Client: The target is UPF0342 protein GX348_00890, from Negativicutes.

Target sequence: MNIYDKAHELAKALKSSDEYRSFLVAKQAIDNDEQAKKMVKDFILKQMEIEYEIMSGKPEDKAKSEQIQQMYDLIAYNAKARDFLQAHMRFQRIMADVYKIIGESVAEGLDLFAKE

Starting binder: NEIDENDPSSDGLIRFYRYYRLLFIAVEAVLAVVRAAPYGVSLDTVDEAISKLEPLKRALDSPSADRFINILLDILRLVRASQ

Predicted structure:
């Protein structure tokens, strides 16, 4: 069995998945709408700020949480922005789930200095 | 504690997005260290990655995510031991 052949098969499956194809469709739709594109970009950048603060061990900033809620409320009323964000979320889930499957499959071997 | 991707509430959707974003960026942080390790990576760089993953366990607040973050930490500890 050649693991690189299987990795290419996985890449092909991801590329042809409904999640990825729906994301590309939503991306093409937003490319023609500068307002929707800006709304999504601003939301994603704000989320990245919060993600960075979480990784730095900072407590929840209620003002930022309220701000991102307000940004999402506006996105929900813009069909192209909403569809893009939802498709992006589903694609992110599939990628994370693939990483989890791979990691969990070899978890025992990764603990080479086992103290279990 | 499980996230319902079909929850139409904006709070549910934001929590769904953040949950999977945090898992994704945790993996990317570990991969960056792993890719650098054959060419030499400082213990400070590895320890910084470890310190960034620990808060994610509390933020994700999920047994499934906790197990996965522990796998990622084990990878970082193996890199650390190899330096």
């Amino acid at each position: 069995m050649n693991i690189y052949d299987k990795a290419h098969e996985l890449a092909k499956a991801l590329k042809s998945s409904d999640e990825y194809r729906s994301f590309l469709v939503a991306k093409q739709a937003i490319d023609n709408d500068e307002q929707a594109k800006k709304m999504v970009k601003d939301f994603i950048l704000k989320q990245m700020e919060i993600e960075y603060e979480i990784m730095s061990g900072k407590p929840e900033d209620k003002a930022k949480s309220e701000q991102i809620q307000q940004m999402y409320d506006l996105i929900a009323y813009n069909a192209k922005a909403r569809d893009f964000l939802q498709a992006h979320m589903r694609f992110q889930r599939i990628m994370a789930d693939v990483y989890k499957i791979i990691g969990e499959s070899v978890a025992e071997g990764l603990d080479l200095f086992a103290k279990e | 504690n499980e996230i319902d991707e079909n929850d139409p509430s904006s709070d549910g959707l934001i929590r769904f997005y953040r949950y999977y974003r945090l898992l994704f960026i945790a993996v990317e942080a570990v991969l960056a260290v792993v890719r650098a390790a054959p060419y030499g990576v400082s213990l400070d760089t590895v320890d910084e990655a470890i310190s960034k993953l620990e808060p994610l366990k509390r933020a994700l607040d999920s047994p499934s995510a906790d197990r996965f973050i522990n796998i990622l930490l084990d990878i970082l500890r193996l890199v650390r031991a190899s330096q």

Consultant: All structures and outcomes here are computed predictions rather than measurements, and real binding may differ.

Client: The first round mutates the binder's arginine 21 to tryptophan. In helix 1, Arg21 forms a salt bridge with target Glu51 and a hydrogen bond with Gln92. Which way does affinity shift?

Consultant: Sharply downward, by prediction. No reliable bound arrangement emerges, plausibly because a bulky, neutral ring cannot replace the charge pair. Arg21 stays.

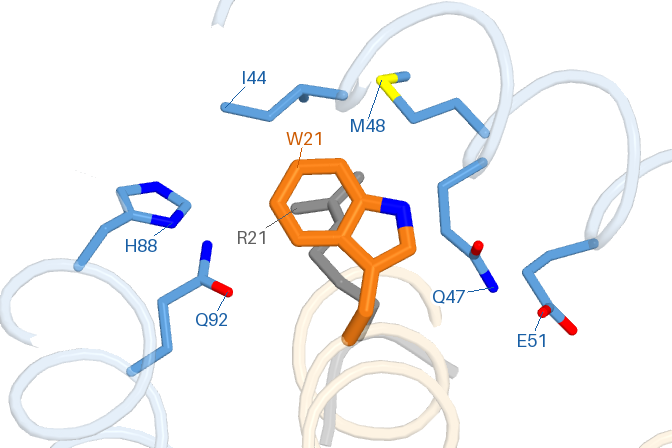
Arginine 21 to tryptophan near target Glu51 and Gln92, with the old side chain gray, the new orange and target residues blue. Only one of the repeated predictions is pictured each time, with dashes for its possible hydrogen bonds; the discussion ignores those that don't recur across predictions.

Client: Binder Ile14, in helix 1, rests against target Phe43, Gln69 and Tyr72. Is mutating isoleucine 14 to tryptophan likely to reinforce the interaction?

Consultant: No, it is likely left as is. Trp14 trades target Gln69 for Ile68, so the extra bulk seems merely tolerated. Ile14 stays.

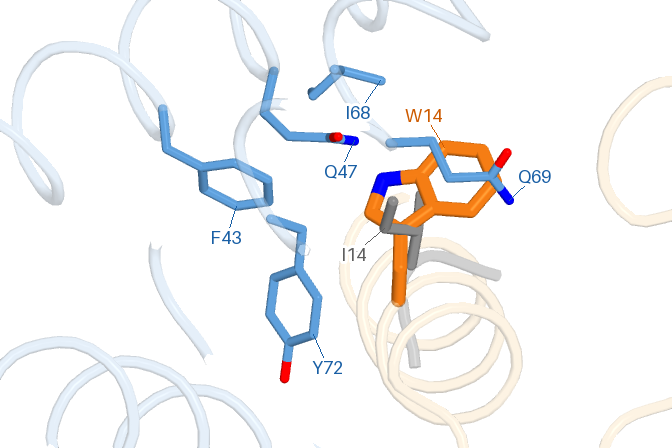
Isoleucine 14 to tryptophan near target Phe43, Ile68 and Tyr72.

Client: Next door, Leu13 touches target Tyr72. Does mutating leucine 13 to phenylalanine reduce affinity?

Consultant: No, it raises predicted affinity, giving a new running best. The ring keeps target Tyr72 and reaches Leu85, Gln86 and Met89, probably covering a largely hydrophobic patch that leucine cannot span.

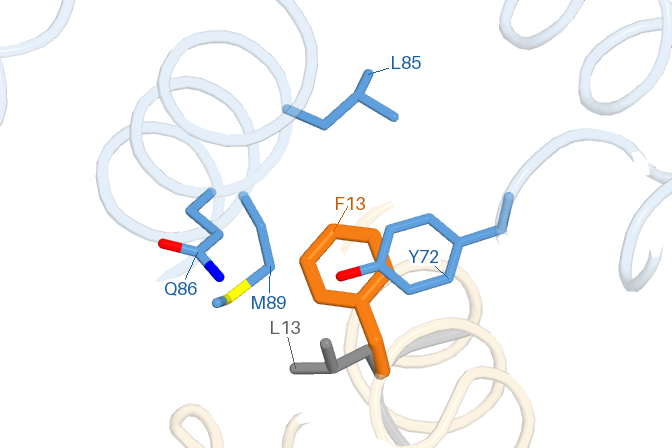
Leucine 13 to phenylalanine near target Tyr72, Leu85, Gln86 and Met89.

Client: Glu5, in a binder loop, forms a salt bridge with target Arg93. Where does mutating glutamate 5 to aspartate move affinity?

Consultant: In neither direction; it is likely unchanged. The shorter acid keeps the bridge, suggesting that either length serves. Glu5 stays.

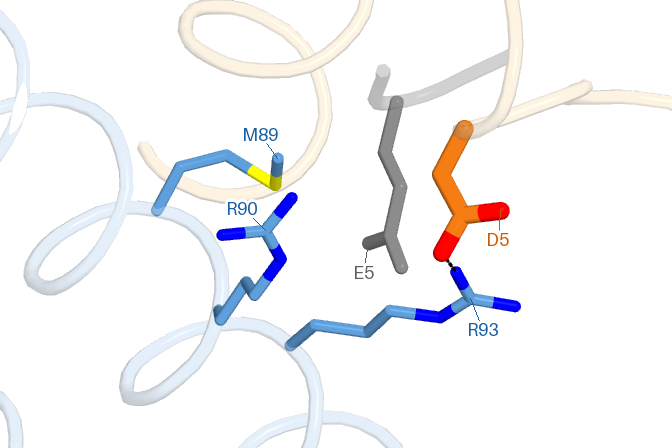
Glutamate 5 to aspartate near target Arg90 and Arg93.

Client: This round mutates arginine 21 to lysine and, in helix 3, isoleucine 71 to tyrosine. Arg21 engages target Glu51 and Gln92, while Ile71 lies against target Gly103, Glu104 and Ala107. Is the interaction reinforced?

Consultant: No, it is likely undermined, and both are dropped. Lys21 keeps the salt bridge but loses the hydrogen bond, while Tyr71 exchanges target Glu104 for Val106 and Leu110. Either change could be responsible.

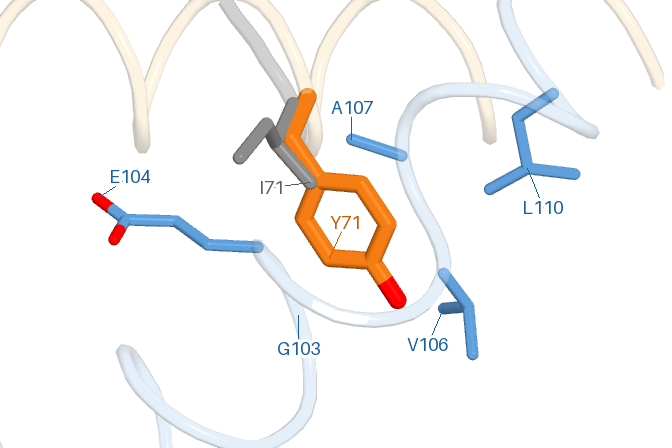
Isoleucine 71 to tyrosine near target Gly103, Ala107 and Leu110.

Client: Leu31, in binder helix 1, only grazes target Tyr99. Does mutating leucine 31 to methionine reduce affinity?

Consultant: No, predicted affinity holds. Met31 finds no lasting contact, so the position seems peripheral. Leu31 stays.

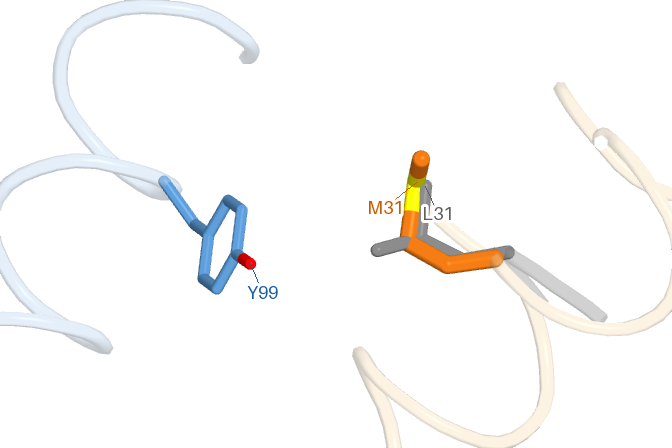
Leucine 31 to methionine near target Tyr99.

Client: Take arginine 21 to leucine with phenylalanine 68 to arginine. Arg21 pairs with target Glu51, and Phe68, in binder helix 3, leans on target Tyr99 and Lys100. Which way does affinity go?

Consultant: Downward; it likely drops steeply, and neither is kept. The binder has no dependable modelled placement. Losing the salt bridge could be the cause, as could putting a positive charge beside target Lys100.

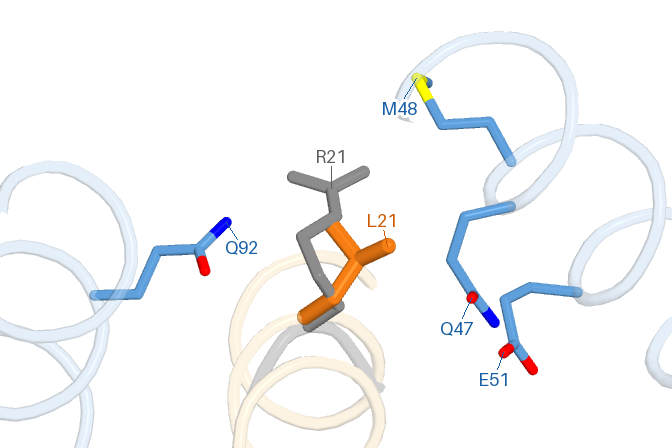
Arginine 21 to leucine near target Glu51 and Gln92.

Client: Asp74, in binder helix 3, touches target Leu110 and the like-charged Asp111. Does mutating aspartate 74 to alanine strengthen the interaction?

Consultant: No, it likely stays level. Ala74 just brushes target Leu110 and Ala114, so lost packing may offset any relief from repulsion. Asp74 stays.

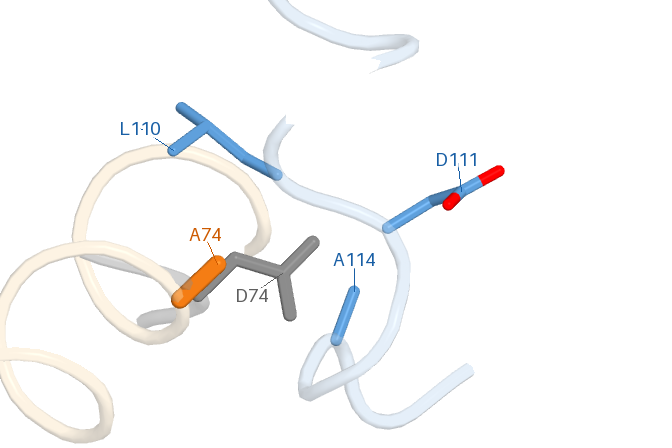
Aspartate 74 to alanine near target Leu110, Asp111 and Ala114.

Client: Pro55, in binder helix 2, sits against target Gly57. Does mutating proline 55 to asparagine lower affinity?

Consultant: No, it is predicted to raise it, and Asn55 joins the running best. It keeps that contact, packs against target Met55 and hydrogen-bonds to its backbone. Proline has no hydrogen-bond donor, which may explain the gain, even though binder Glu5 loses its salt bridge.

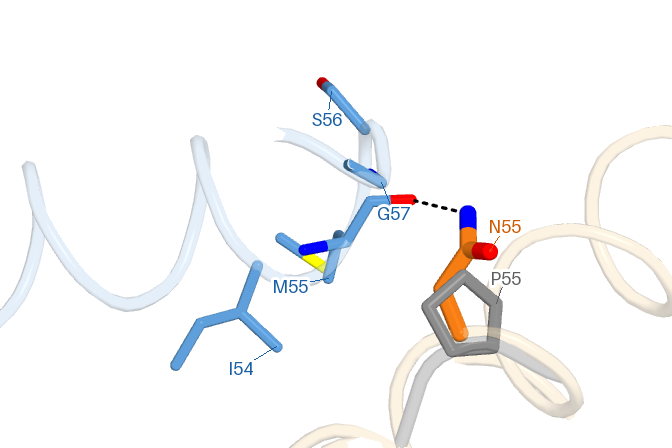
Proline 55 to asparagine near target Met55 and Gly57.

Client: Now come leucine 23 to isoleucine, in helix 1, and phenylalanine 68 to methionine. Leu23 touches target Ala96, and Phe68 meets target Tyr99 and Lys100. How does affinity shift?

Consultant: Likely neither way. Both replacements keep those partners, suggesting that other hydrophobic side chains can serve here. Neither is carried forward.

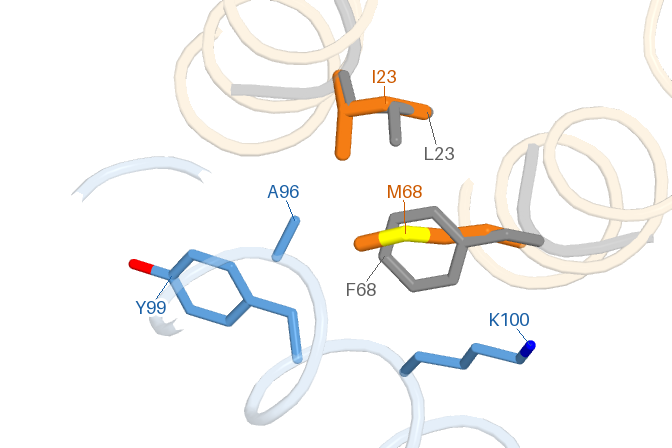
Leucine 23 to isoleucine and phenylalanine 68 to methionine near target Ala96, Tyr99 and Lys100.

Client: Binder Ile3, in a loop, touches target Arg90, and binder Asp11, in helix 1, hydrogen-bonds to target Gln69. Do isoleucine 3 to glutamate and aspartate 11 to proline together reinforce binding?

Consultant: No, it is expected to stay about the same. Neither new residue holds a target contact, so the old ones look dispensable. The running best is unchanged.

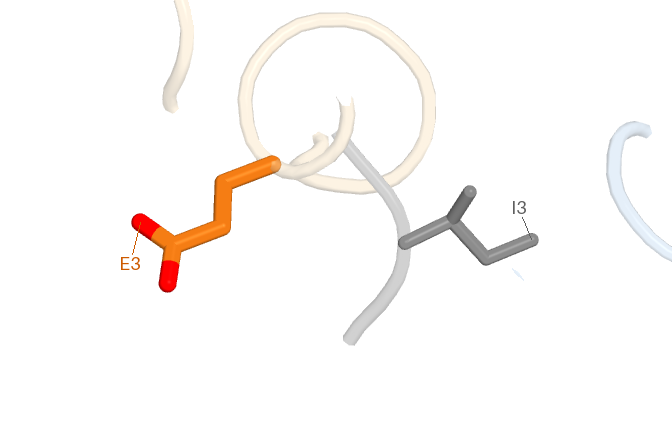
Isoleucine 3 to glutamate, with the old binder overlaid on the new pose and no target residue near enough to draw.

Client: In binder helix 1, Arg18 touches target Ile50, while Tyr20 meets target Met89 and hydrogen-bonds to Arg93. Do arginine 18 to methionine and tyrosine 20 to glutamate together reduce affinity?

Consultant: Yes, predicted affinity falls, so both are dropped. Met18 adds target Gln47 and Ile54, and Glu20 forms a salt bridge with target Arg93. However, binder Tyr17 and Leu23 lose packing against target His88 and Ala96 respectively, which may outweigh those gains. Neither mutation can be singled out.

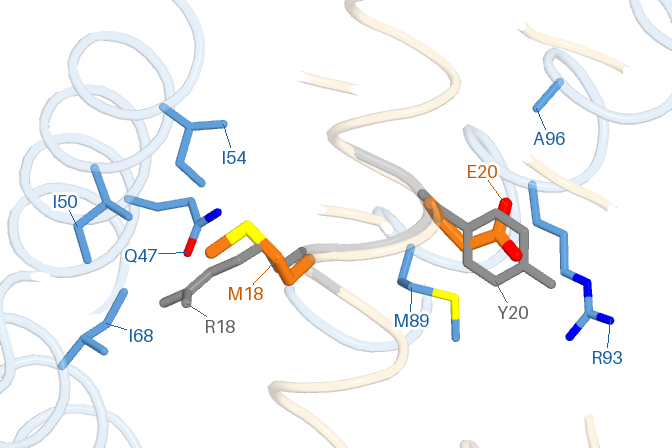
Arginine 18 to methionine and tyrosine 20 to glutamate near target Ile50, Met89 and Arg93.

Client: Ala59, in binder helix 2, contacts target Ile54. Predict the direction for alanine 59 to leucine.

Consultant: Downward; affinity likely drops a long way, so Ala59 stays. Leu59 still meets Ile54, but binder Arg21, Leu23 and Asn55 lose contacts while others gain some. The larger side chain may push the helices out of their close fit.

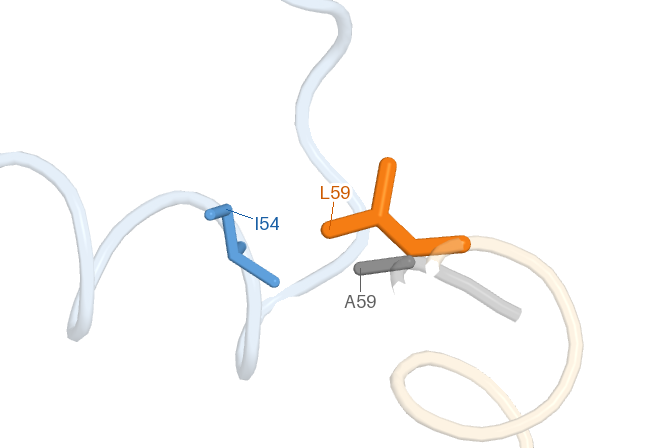
Alanine 59 to leucine near target Ile54.

Client: Phe24, in binder helix 1, currently touches target Gln92. Is mutating phenylalanine 24 to leucine likely to reinforce the interaction?

Consultant: Yes, it is likely reinforced, making this the running best. Leu24 also reaches target Met95, Ala96 and Tyr99, probably settling where a rigid ring fits poorly. Binder Glu5 regains its salt bridge, and binder Arg18 hydrogen-bonds to target Gln47.

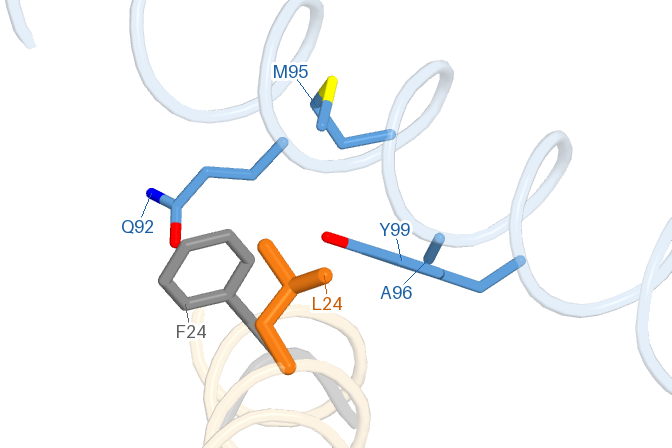
Phenylalanine 24 to leucine near target Gln92, Met95, Ala96 and Tyr99.

Client: With Leu24 against that patch, does mutating leucine 24 to tyrosine reduce affinity?

Consultant: Yes, it reduces predicted affinity. Tyr24 retains only target Gln92, as phenylalanine does in the previous round, again suggesting that rings fit poorly. Leu24 stays.

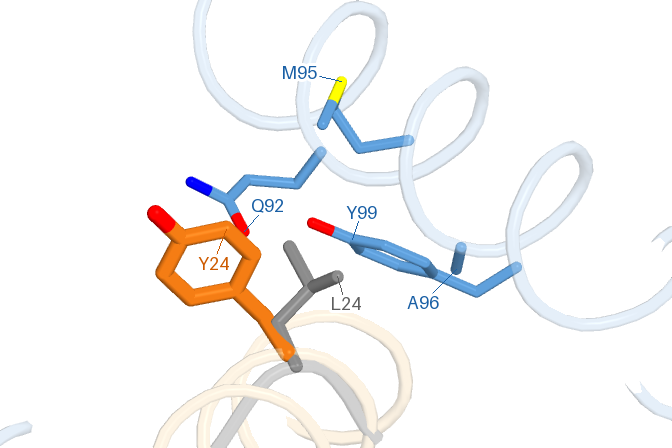
Leucine 24 to tyrosine near target Gln92, Met95, Ala96 and Tyr99.

Client: Binder Ala29, in helix 1, has no stable target contact, and binder Leu56, in helix 2, touches target Met55. Which way do alanine 29 to isoleucine and leucine 56 to isoleucine together shift affinity?

Consultant: Upward; it likely rises, and both enter the running best. Ile56 keeps target Met55, Ile29 grazes it, and binder Arg21 gains packing against target Gln92. These small changes explain little. The binder's own helices may fit together better, but neither mutation can take sole credit.

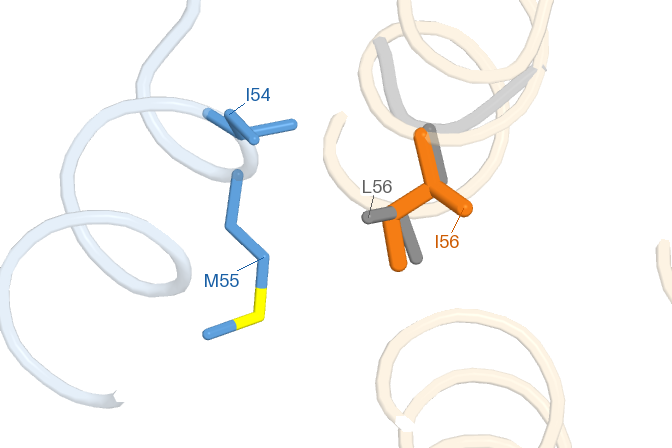
Leucine 56 to isoleucine near target Ile54 and Met55.

Client: Pro8, in a binder loop, skims target Tyr72, Ala76, Arg82 and Gln86. Does mutating proline 8 to leucine reinforce the interaction?

Consultant: No, it is likely left as is. Leu8 makes no persistent contact, suggesting that this position contributes little. Pro8 stays.

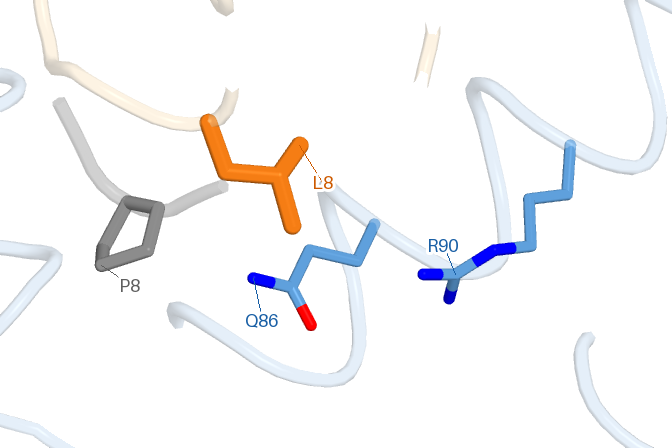
Proline 8 to leucine near target Gln86 and Arg90, with the old binder overlaid on the new pose.

Client: Which design ranks best overall?

Consultant: The one carrying Phe13, Leu24, Ile29, Asn55 and Ile56. It is predicted to be far better than the start, with a confidently modelled interface.

Its sequence: NEIDENDPSSDGFIRFYRYYRLLLIAVEIVLAVVRAAPYGVSLDTVDEAISKLENIKRALDSPSADRFINILLDILRLVRASQ

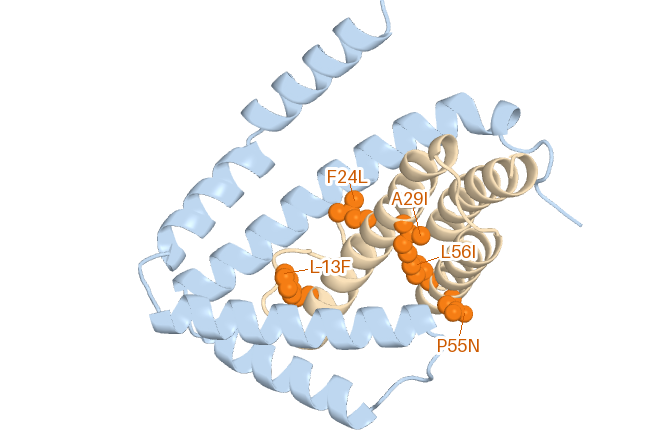
The final complex, with the target pale blue, the binder pale orange and side chains that differ from the start as orange spheres.

Client: What does this target want from a binder?

Consultant: The predictions favor an interface built around helix 1. They prefer arginine at 21 facing target Glu51, phenylalanine at 13 spanning target Tyr72 to Met89, and leucine at 24 against target Met95, Ala96 and Tyr99. Binder Tyr17 also packs broadly, though no round varies it.

In helix 2, they favor asparagine at 55 for the backbone of target Met55, a small residue at 59, and isoleucine at 56 when paired with isoleucine at 29. Helix 3 adds mostly hydrophobic packing from target Tyr99 to Phe113.

They disfavor tryptophan at 21, aromatic rings at 24 and bulk at 59. They also count against the paired changes Lys21 with Tyr71, Leu21 with Arg68, and Met18 with Glu20, without showing which partner is responsible.